# Shaping a minibinder for an anti-sigma factor antagonist

A protein surface rich in small side chains gives a binder little to grip. This site, on an anti-sigma factor antagonist from Pseudonocardiaceae, mixes alanines and glycines with hydrophobic, polar and charged residues. A partner has to cover the greasy parts closely while giving any polar group it buries a replacement for the water it loses.

The target sequence is: MADEADPEQVMDLAVRRHGAARVVEVRGEVDMLTAPALRGRLREELGGAPQLVVVDLTGVTFLGSSGLAVLVAAAQQANDLGVRFRLVCTTRAVIRPLTATGLADVLDTCTTLEQALAGGTTTTPSG

The starting design, a 64-residue helical minibinder, is: SPRSREEFLEMLKRAFRRFVEYIDENGDEYAREIAREMQEFVERSDDVDEVVDAFEELLELFFP

In silico complex, binder last:
Amino acid sequence: MADEADPEQVMDLAVRRHGAARVVEVRGEVDMLTAPALRGRLREELGGAPQLVVVDLTGVTFLGSSGLAVLVAAAQQANDLGVRFRLVCTTRAVIRPLTATGLADVLDTCTTLEQALAGGTTTTPSG
Amino acid sequence: SPRSREEFLEMLKRAFRRFVEYIDENGDEYAREIAREMQEFVERSDDVDEVVDAFEELLELFFP
């Protein structure tokens, strides 16, 4: 049976720079078919060692096991590189699997892109 | 803020334990048995990659 999925309709990725941060915007379904593309893009953006990578998941309609694994691996890479790594999570399609797996405590989550970016630039504590 | 490798590993272990608890409440007997065995492995590991691999394996079992 032919898969009704279309690459443009299943998942779309866009990366934007916002100051010292990079925002990876994800829309659609993150599953075994699409997770490799997300993994490759996150590895690339983290490899540049920006101060912050935000993965904006507000447009994600399904987050499967492959997608969760990608996010954990990205968090590990970020941690190794000293890069801040944050997720924007608003829908039940994203929040439920993160909560069920306990990964909501490992992955720094925010409810808006503005919140994720507000803590992204390093500010001097003494000032 | 980024955390030390040891802190990150500890956070992953805590998350894995929560996932096992979730499976204990919501999974069938097969999933529960596998999750408990995997938890024993994860608790003894000091290798982040091993814990991530265990997460992926357990996720595939419960969230296909």

Every structure here is a model, and every verdict on binding is a prediction drawn from that model, with nothing measured. The binder faces the target mainly with its first and third helices. Each variant is compared with the parent sequence, meaning the best design so far, and substitutions are always in the binder.

1. The first variant combines F8->Q and D49->L. F8, on the first helix, lies against the target's A75, Q76, N79 and V106, while D49, on the third, hydrogen bonds to Q76. The pair comes out behind in the prediction. Q8 keeps only Q76, and L49 finds no lasting partner. Lost aromatic coverage and a lost hydrogen bond could both contribute.

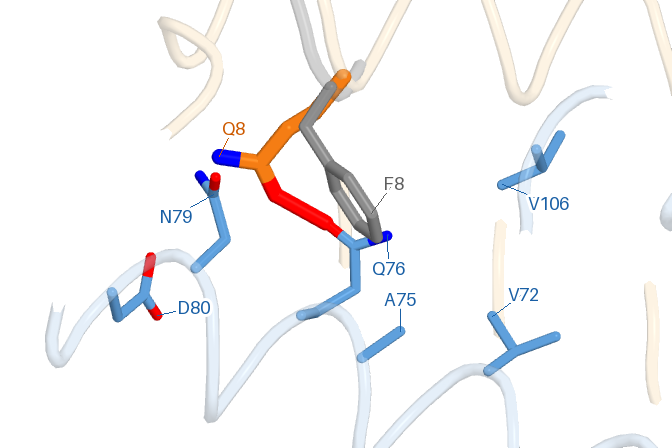
F8->Q among the target's A75, Q76, N79 and V106, with the old side chain gray, the new one orange and target residues blue. Here and below, any dashes link polar atoms that lie close in one sampled model; a bond that most other predictions lack is treated as absent in the text.

2. R18->E and Y22->D add negative charge to the first helix, where R18 forms a salt bridge with the target's D105 and Y22 rests on its A100. The prediction is about level with the parent sequence. E18 now touches the target's G102, D22 only grazes A100, and the binder's F63 trades A100 for closer contact with G64, S65 and L68. The salt bridge appears dispensable here, although the other changes may mask its loss.

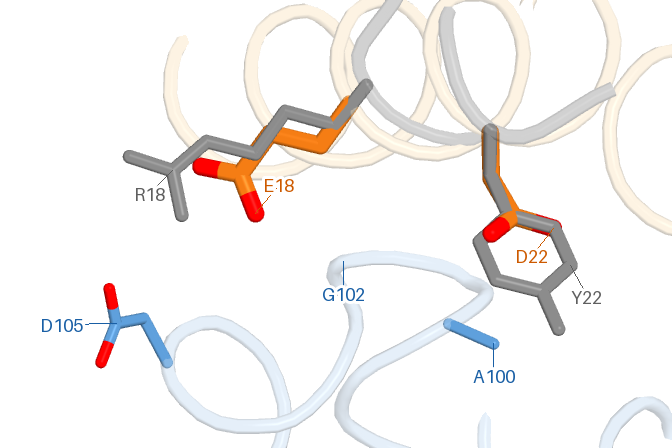
R18->E and Y22->D beside the target's A100, G102 and D105.

3. Y22->F removes just the hydroxyl from the ring that touches the target's A100. This comes out neither ahead nor behind in the prediction. F22 holds the same contact, while the binder's F63 loses its own with A100. The hydroxyl seems to add little.

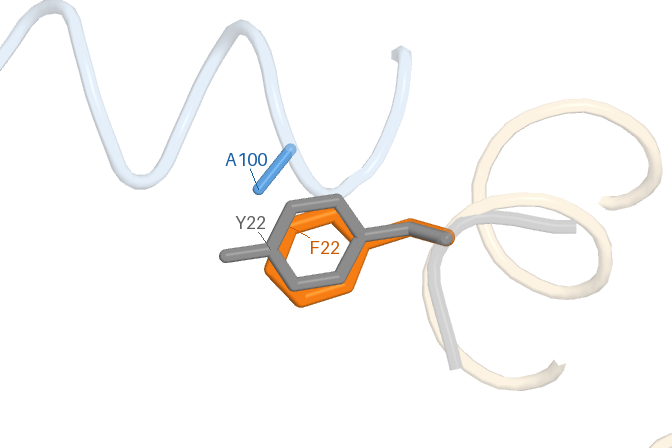
Y22->F next to the target's A100.

4. Next come F8->I, L59->P and F63->A. Besides F8 on its patch around the target's Q76, these replace L59, which meets S65, L68 and T101, and F63, which touches A100 and T101 and bonds to S65 through a backbone hydrogen bond. The variant falls far behind in the prediction. The binder shifts: I8 merely brushes Q76 and N79, P59 makes a backbone hydrogen bond with S65, and A63 moves to the target's F62. Shrinking large hydrophobic side chains and putting proline into a helix are both plausible causes.

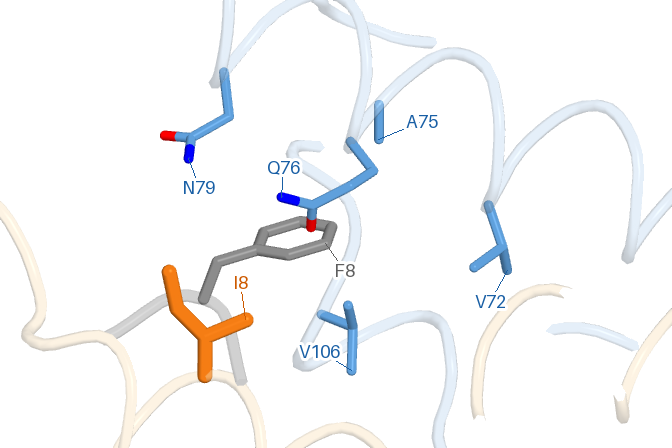
F8->I with the target's A75, Q76, N79 and V106.

5. A15->E, R18->K and Y22->E all fall on the first helix. A15 sits against the target's G102 and L103, R18 pairs with D105, and Y22 touches A100. The prediction puts this variant far behind, and the model cannot place it reliably, so there are no new contacts to read. One suspect is E15, which would push a long, charged side chain into a close fit near the acidic D105.

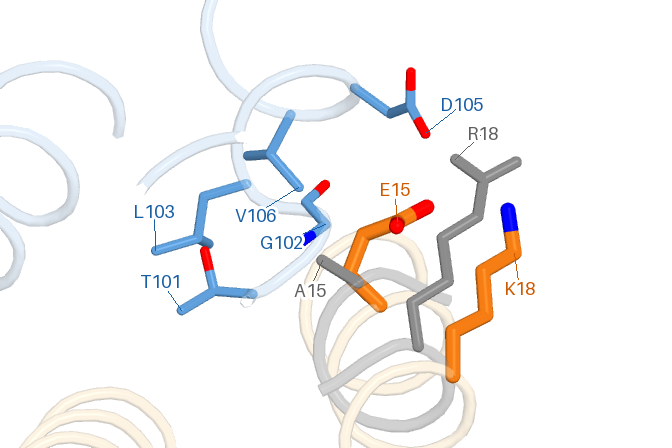
A15->E and R18->K near the target's G102, L103 and D105.

6. F8->R, R18->K and D49->S alter the ring beside the target's A75 and V106, the salt bridge to D105 and the hydrogen bond to Q76. Together they come out behind in the prediction. R8 hydrogen bonds to Q76, touches N79 and pairs with the target's D80, but leaves A75 and V106. K18 preserves the bridge, while S49 has no stable contact. The new polar links may not repay the lost ring, though the substitutions cannot be separated.

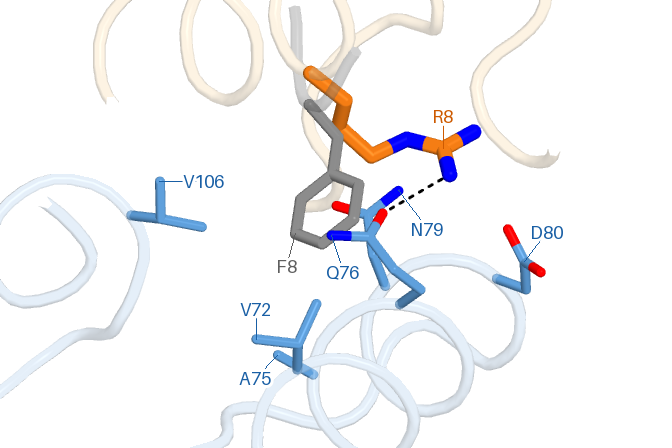
F8->R among the target's Q76, N79, D80 and V106.

7. M11->R and Y22->D change first-helix residues that touch the target's V106 and A100, respectively. This variant comes out ahead in the prediction and becomes the parent sequence. R11 still lies along V106 and adds a salt bridge to the target's D108, while D22 only skims A100. The binder's S4 takes over from R3 in hydrogen bonding to N79. Arginine plausibly suits this spot because its hydrocarbon stem covers the valine while its tip reaches the acid, but neither substitution is tested alone.

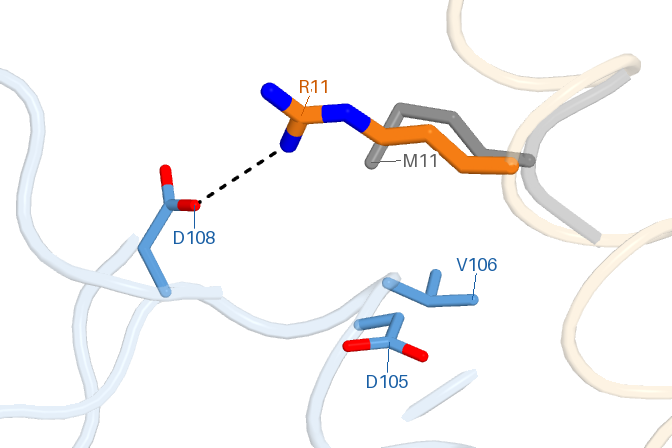
M11->R beside the target's D105, V106 and D108.

8. F19->E replaces a first-helix ring resting on the target's T101, and E60->F replaces a third-helix residue that just reaches S65. In the prediction, the pair lands behind. E19 still touches T101 and F60 meets the target's S66, but the binder loses the R11 bridge to D108, the S4 bond to N79 and the A15 contact with L103. A carboxylate in place of a ring may unsettle the first helix, though F60 could share the blame.

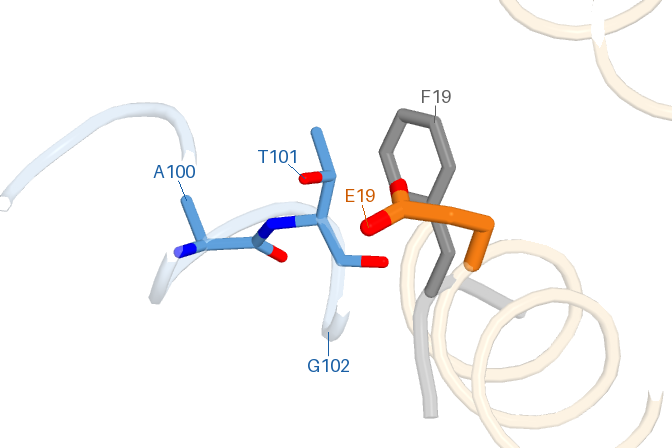
F19->E near the target's A100, T101 and G102.

9. F8->S, on its own, swaps the ring spanning the target's A75, Q76, N79 and V106 for a small polar group. It comes out far behind in the prediction. S8 scarcely reaches Q76 and N79, the binder's R11 loses both V106 and D108, and S4 lets go of N79. With the substitution isolated, the likely reading is that F8 both covers its own patch and holds its neighbors in position.

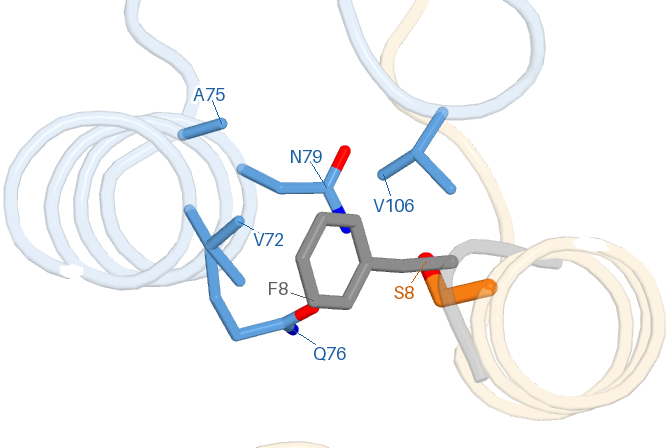
F8->S with the target's A75, Q76, N79 and V106.

10. E56->A trims a third-helix side chain that lies against the target's A69. The prediction hardly moves, and the parent sequence stays. A56 retains only a faint contact with A69, suggesting that the glutamate contributes little to the interface.

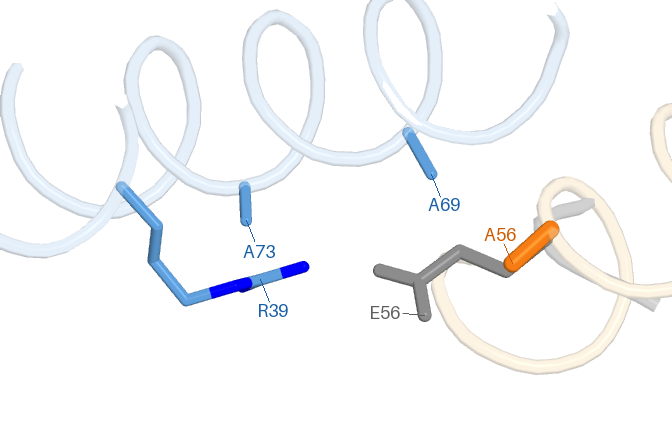
E56->A near the target's R39, A69 and A73.

11. A15->G removes the methyl group that meets the target's G102 and L103. The prediction places it ahead, so it is carried forward. G15 makes only light contact with T101, G102, D105 and V106, and the contacts alone do not explain the gain. Glycine usually costs a helix some stability, but here it may let the backbones sit more comfortably together, which would also fit the result with glutamate in variant 5.

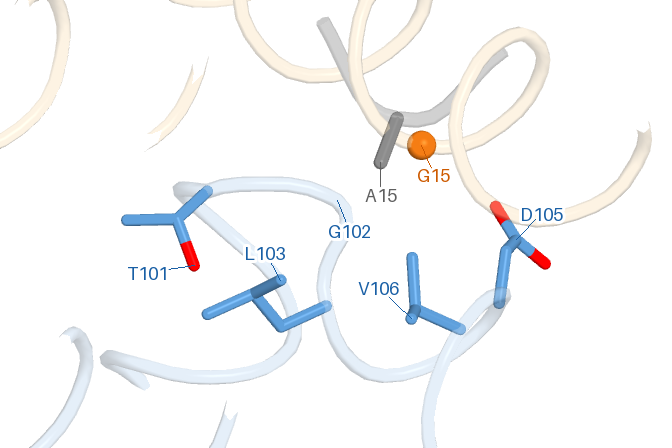
A15->G facing the target's T101, G102, L103, D105 and V106.

12. This variant carries F19->Y, D49->S and V52->P. F19 touches the target's T101, D49 bonds to Q76, and V52, within the third helix, contacts V72 and Q76. It ends up far behind in the prediction, with no dependable binding arrangement. Proline is the natural suspect, since it lacks the backbone NH that a helix needs, but it is not tested separately.

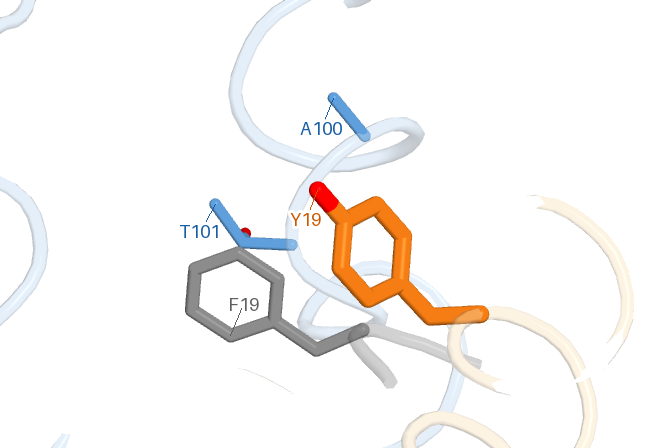
F19->Y near the target's A100 and T101, with the variant laid onto the parent's pose.

13. F8->L, F19->L and V52->I keep each position hydrophobic while changing its shape. The old residues meet the target's patch around A75, its T101, and its V72 and Q76, respectively. The combination comes out far behind in the prediction, and the model settles on no trustworthy placement. Hydrophobicity alone seems insufficient: leucines lack the flat faces of the rings, and isoleucine may crowd the space valine filled.

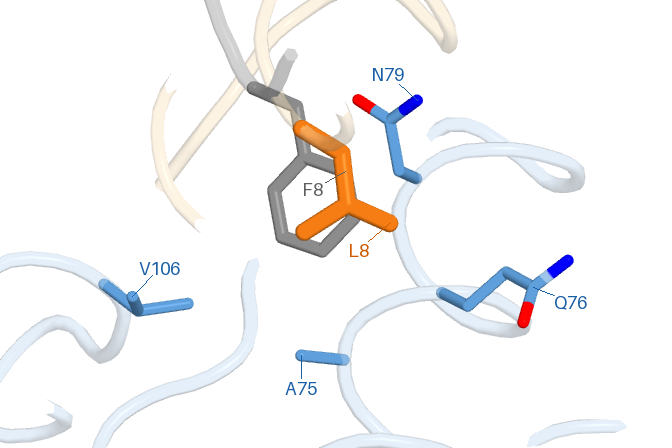
F8->L among the target's A75, Q76, N79 and V106.

14. R3->Y, D49->S and F55->Y are made together. R3, in the opening loop, has no consistent target contact in this parent, D49 bonds to the target's Q76, and F55, on the third helix, touches L103. The set moves ahead in the prediction and becomes the parent sequence. Y3 lies against D108 and hydrogen bonds to it, and S49 maintains the bond to Q76. Y55 covers L103 and V106 and hydrogen bonds to the backbone of T101, while the binder's F8 gives up V106. Both tyrosines pair ring contact with a satisfied polar group, a plausible benefit that cannot be assigned to either one.

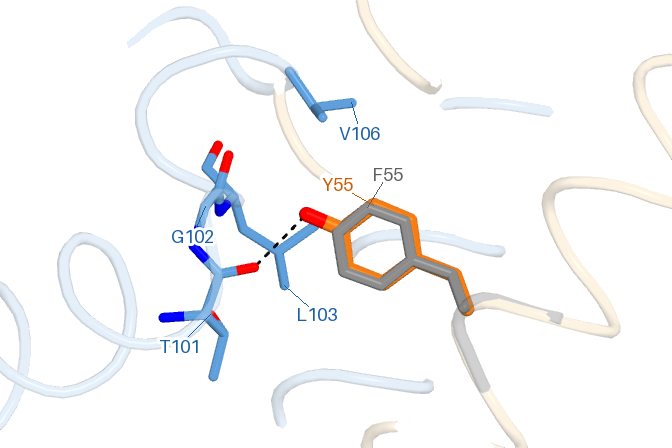
F55->Y with the target's T101, G102, L103 and V106.

15. S1->G changes the binder's first residue, which grazes the target's G82, and L59->F enlarges a side chain set against L68, A69 and T101. The prediction leaves this pair far behind. G1 has no regular contact, while F59 spreads across G64, S65, L68, P97 and T101. The binder shifts, and its R11 loses the bridge to D108. The larger ring probably gains local contact at the expense of the fit elsewhere, though S1->G is not ruled out.

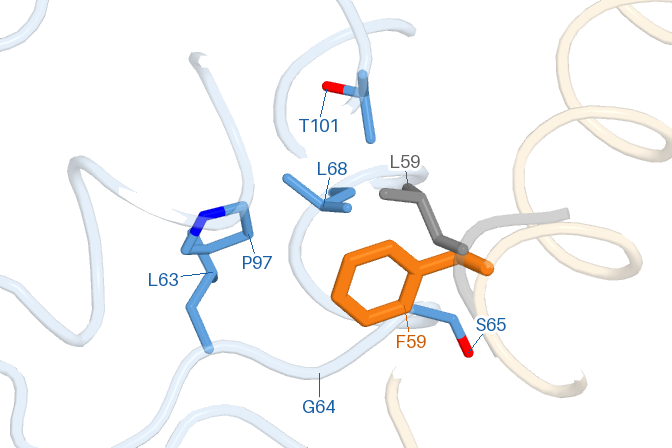
L59->F near the target's G64, S65, L68, P97 and T101, with the old binder laid onto the new pose.

16. F19->Y, alone this time, adds a hydroxyl to the ring on the target's T101. It draws about even with the parent sequence in the prediction and is not kept. Y19 makes the same contact, so the hydroxyl seems tolerated without being useful. Since S49 is also present here, suspicion in variant 12 falls more heavily on the proline.

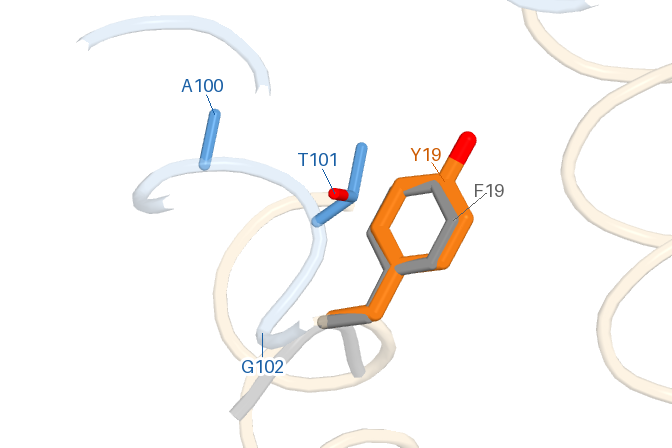
F19->Y beside the target's A100, T101 and G102.

The best design overall is variant 14, which carries R3->Y, M11->R, A15->G, Y22->D, D49->S and F55->Y. It comes out far ahead of the starting design in the prediction, with a confidently modeled interface.

Its sequence is: SPYSREEFLERLKRGFRRFVEDIDENGDEYAREIAREMQEFVERSDDVSEVVDAYEELLELFFP

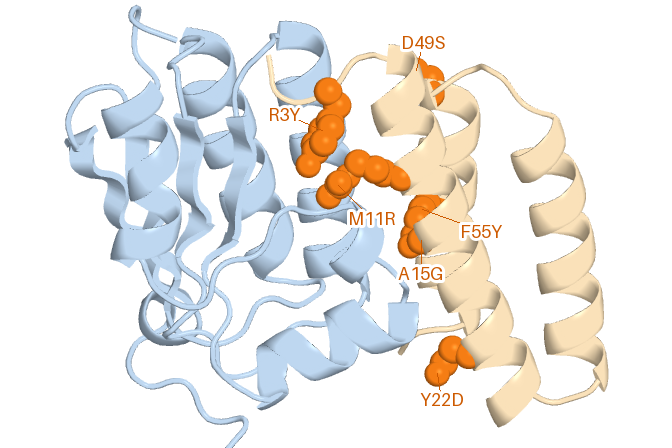
The final complex, with the target pale blue, the binder pale orange and the side chains that differ from the start as orange spheres.

## What this target wants

The predictions favor a closely fitted hydrophobic center. Phenylalanine at binder position 8, over the target's A75, Q76 and N79, has the clearest support, since every variant replacing it falls behind. The binder's L12 covers V106, an aromatic residue at 19 meets T101, V52 rests by Q76, and L59 and F63 cover the surface around L68 and T101. Most of these assignments rest on modeled contacts or combined substitutions. At position 15, facing the target's G102, glycine is favored over alanine.

Around that center, the predictions favor side chains that combine surface contact with a polar link: R11 and Y3 toward the target's D108, and Y55 across L103 and V106 to the backbone of T101. Each arrives with other substitutions, so its individual worth is uncertain. Binder positions 18, 22 and 56 appear forgiving, and either aspartate or serine at 49 can bond to the target's Q76.

The changes to avoid, on these predictions, begin with losing the ring at 8. More tentatively, they include acidic residues at 15 or 19, a bulkier residue at 59, and proline in the third helix.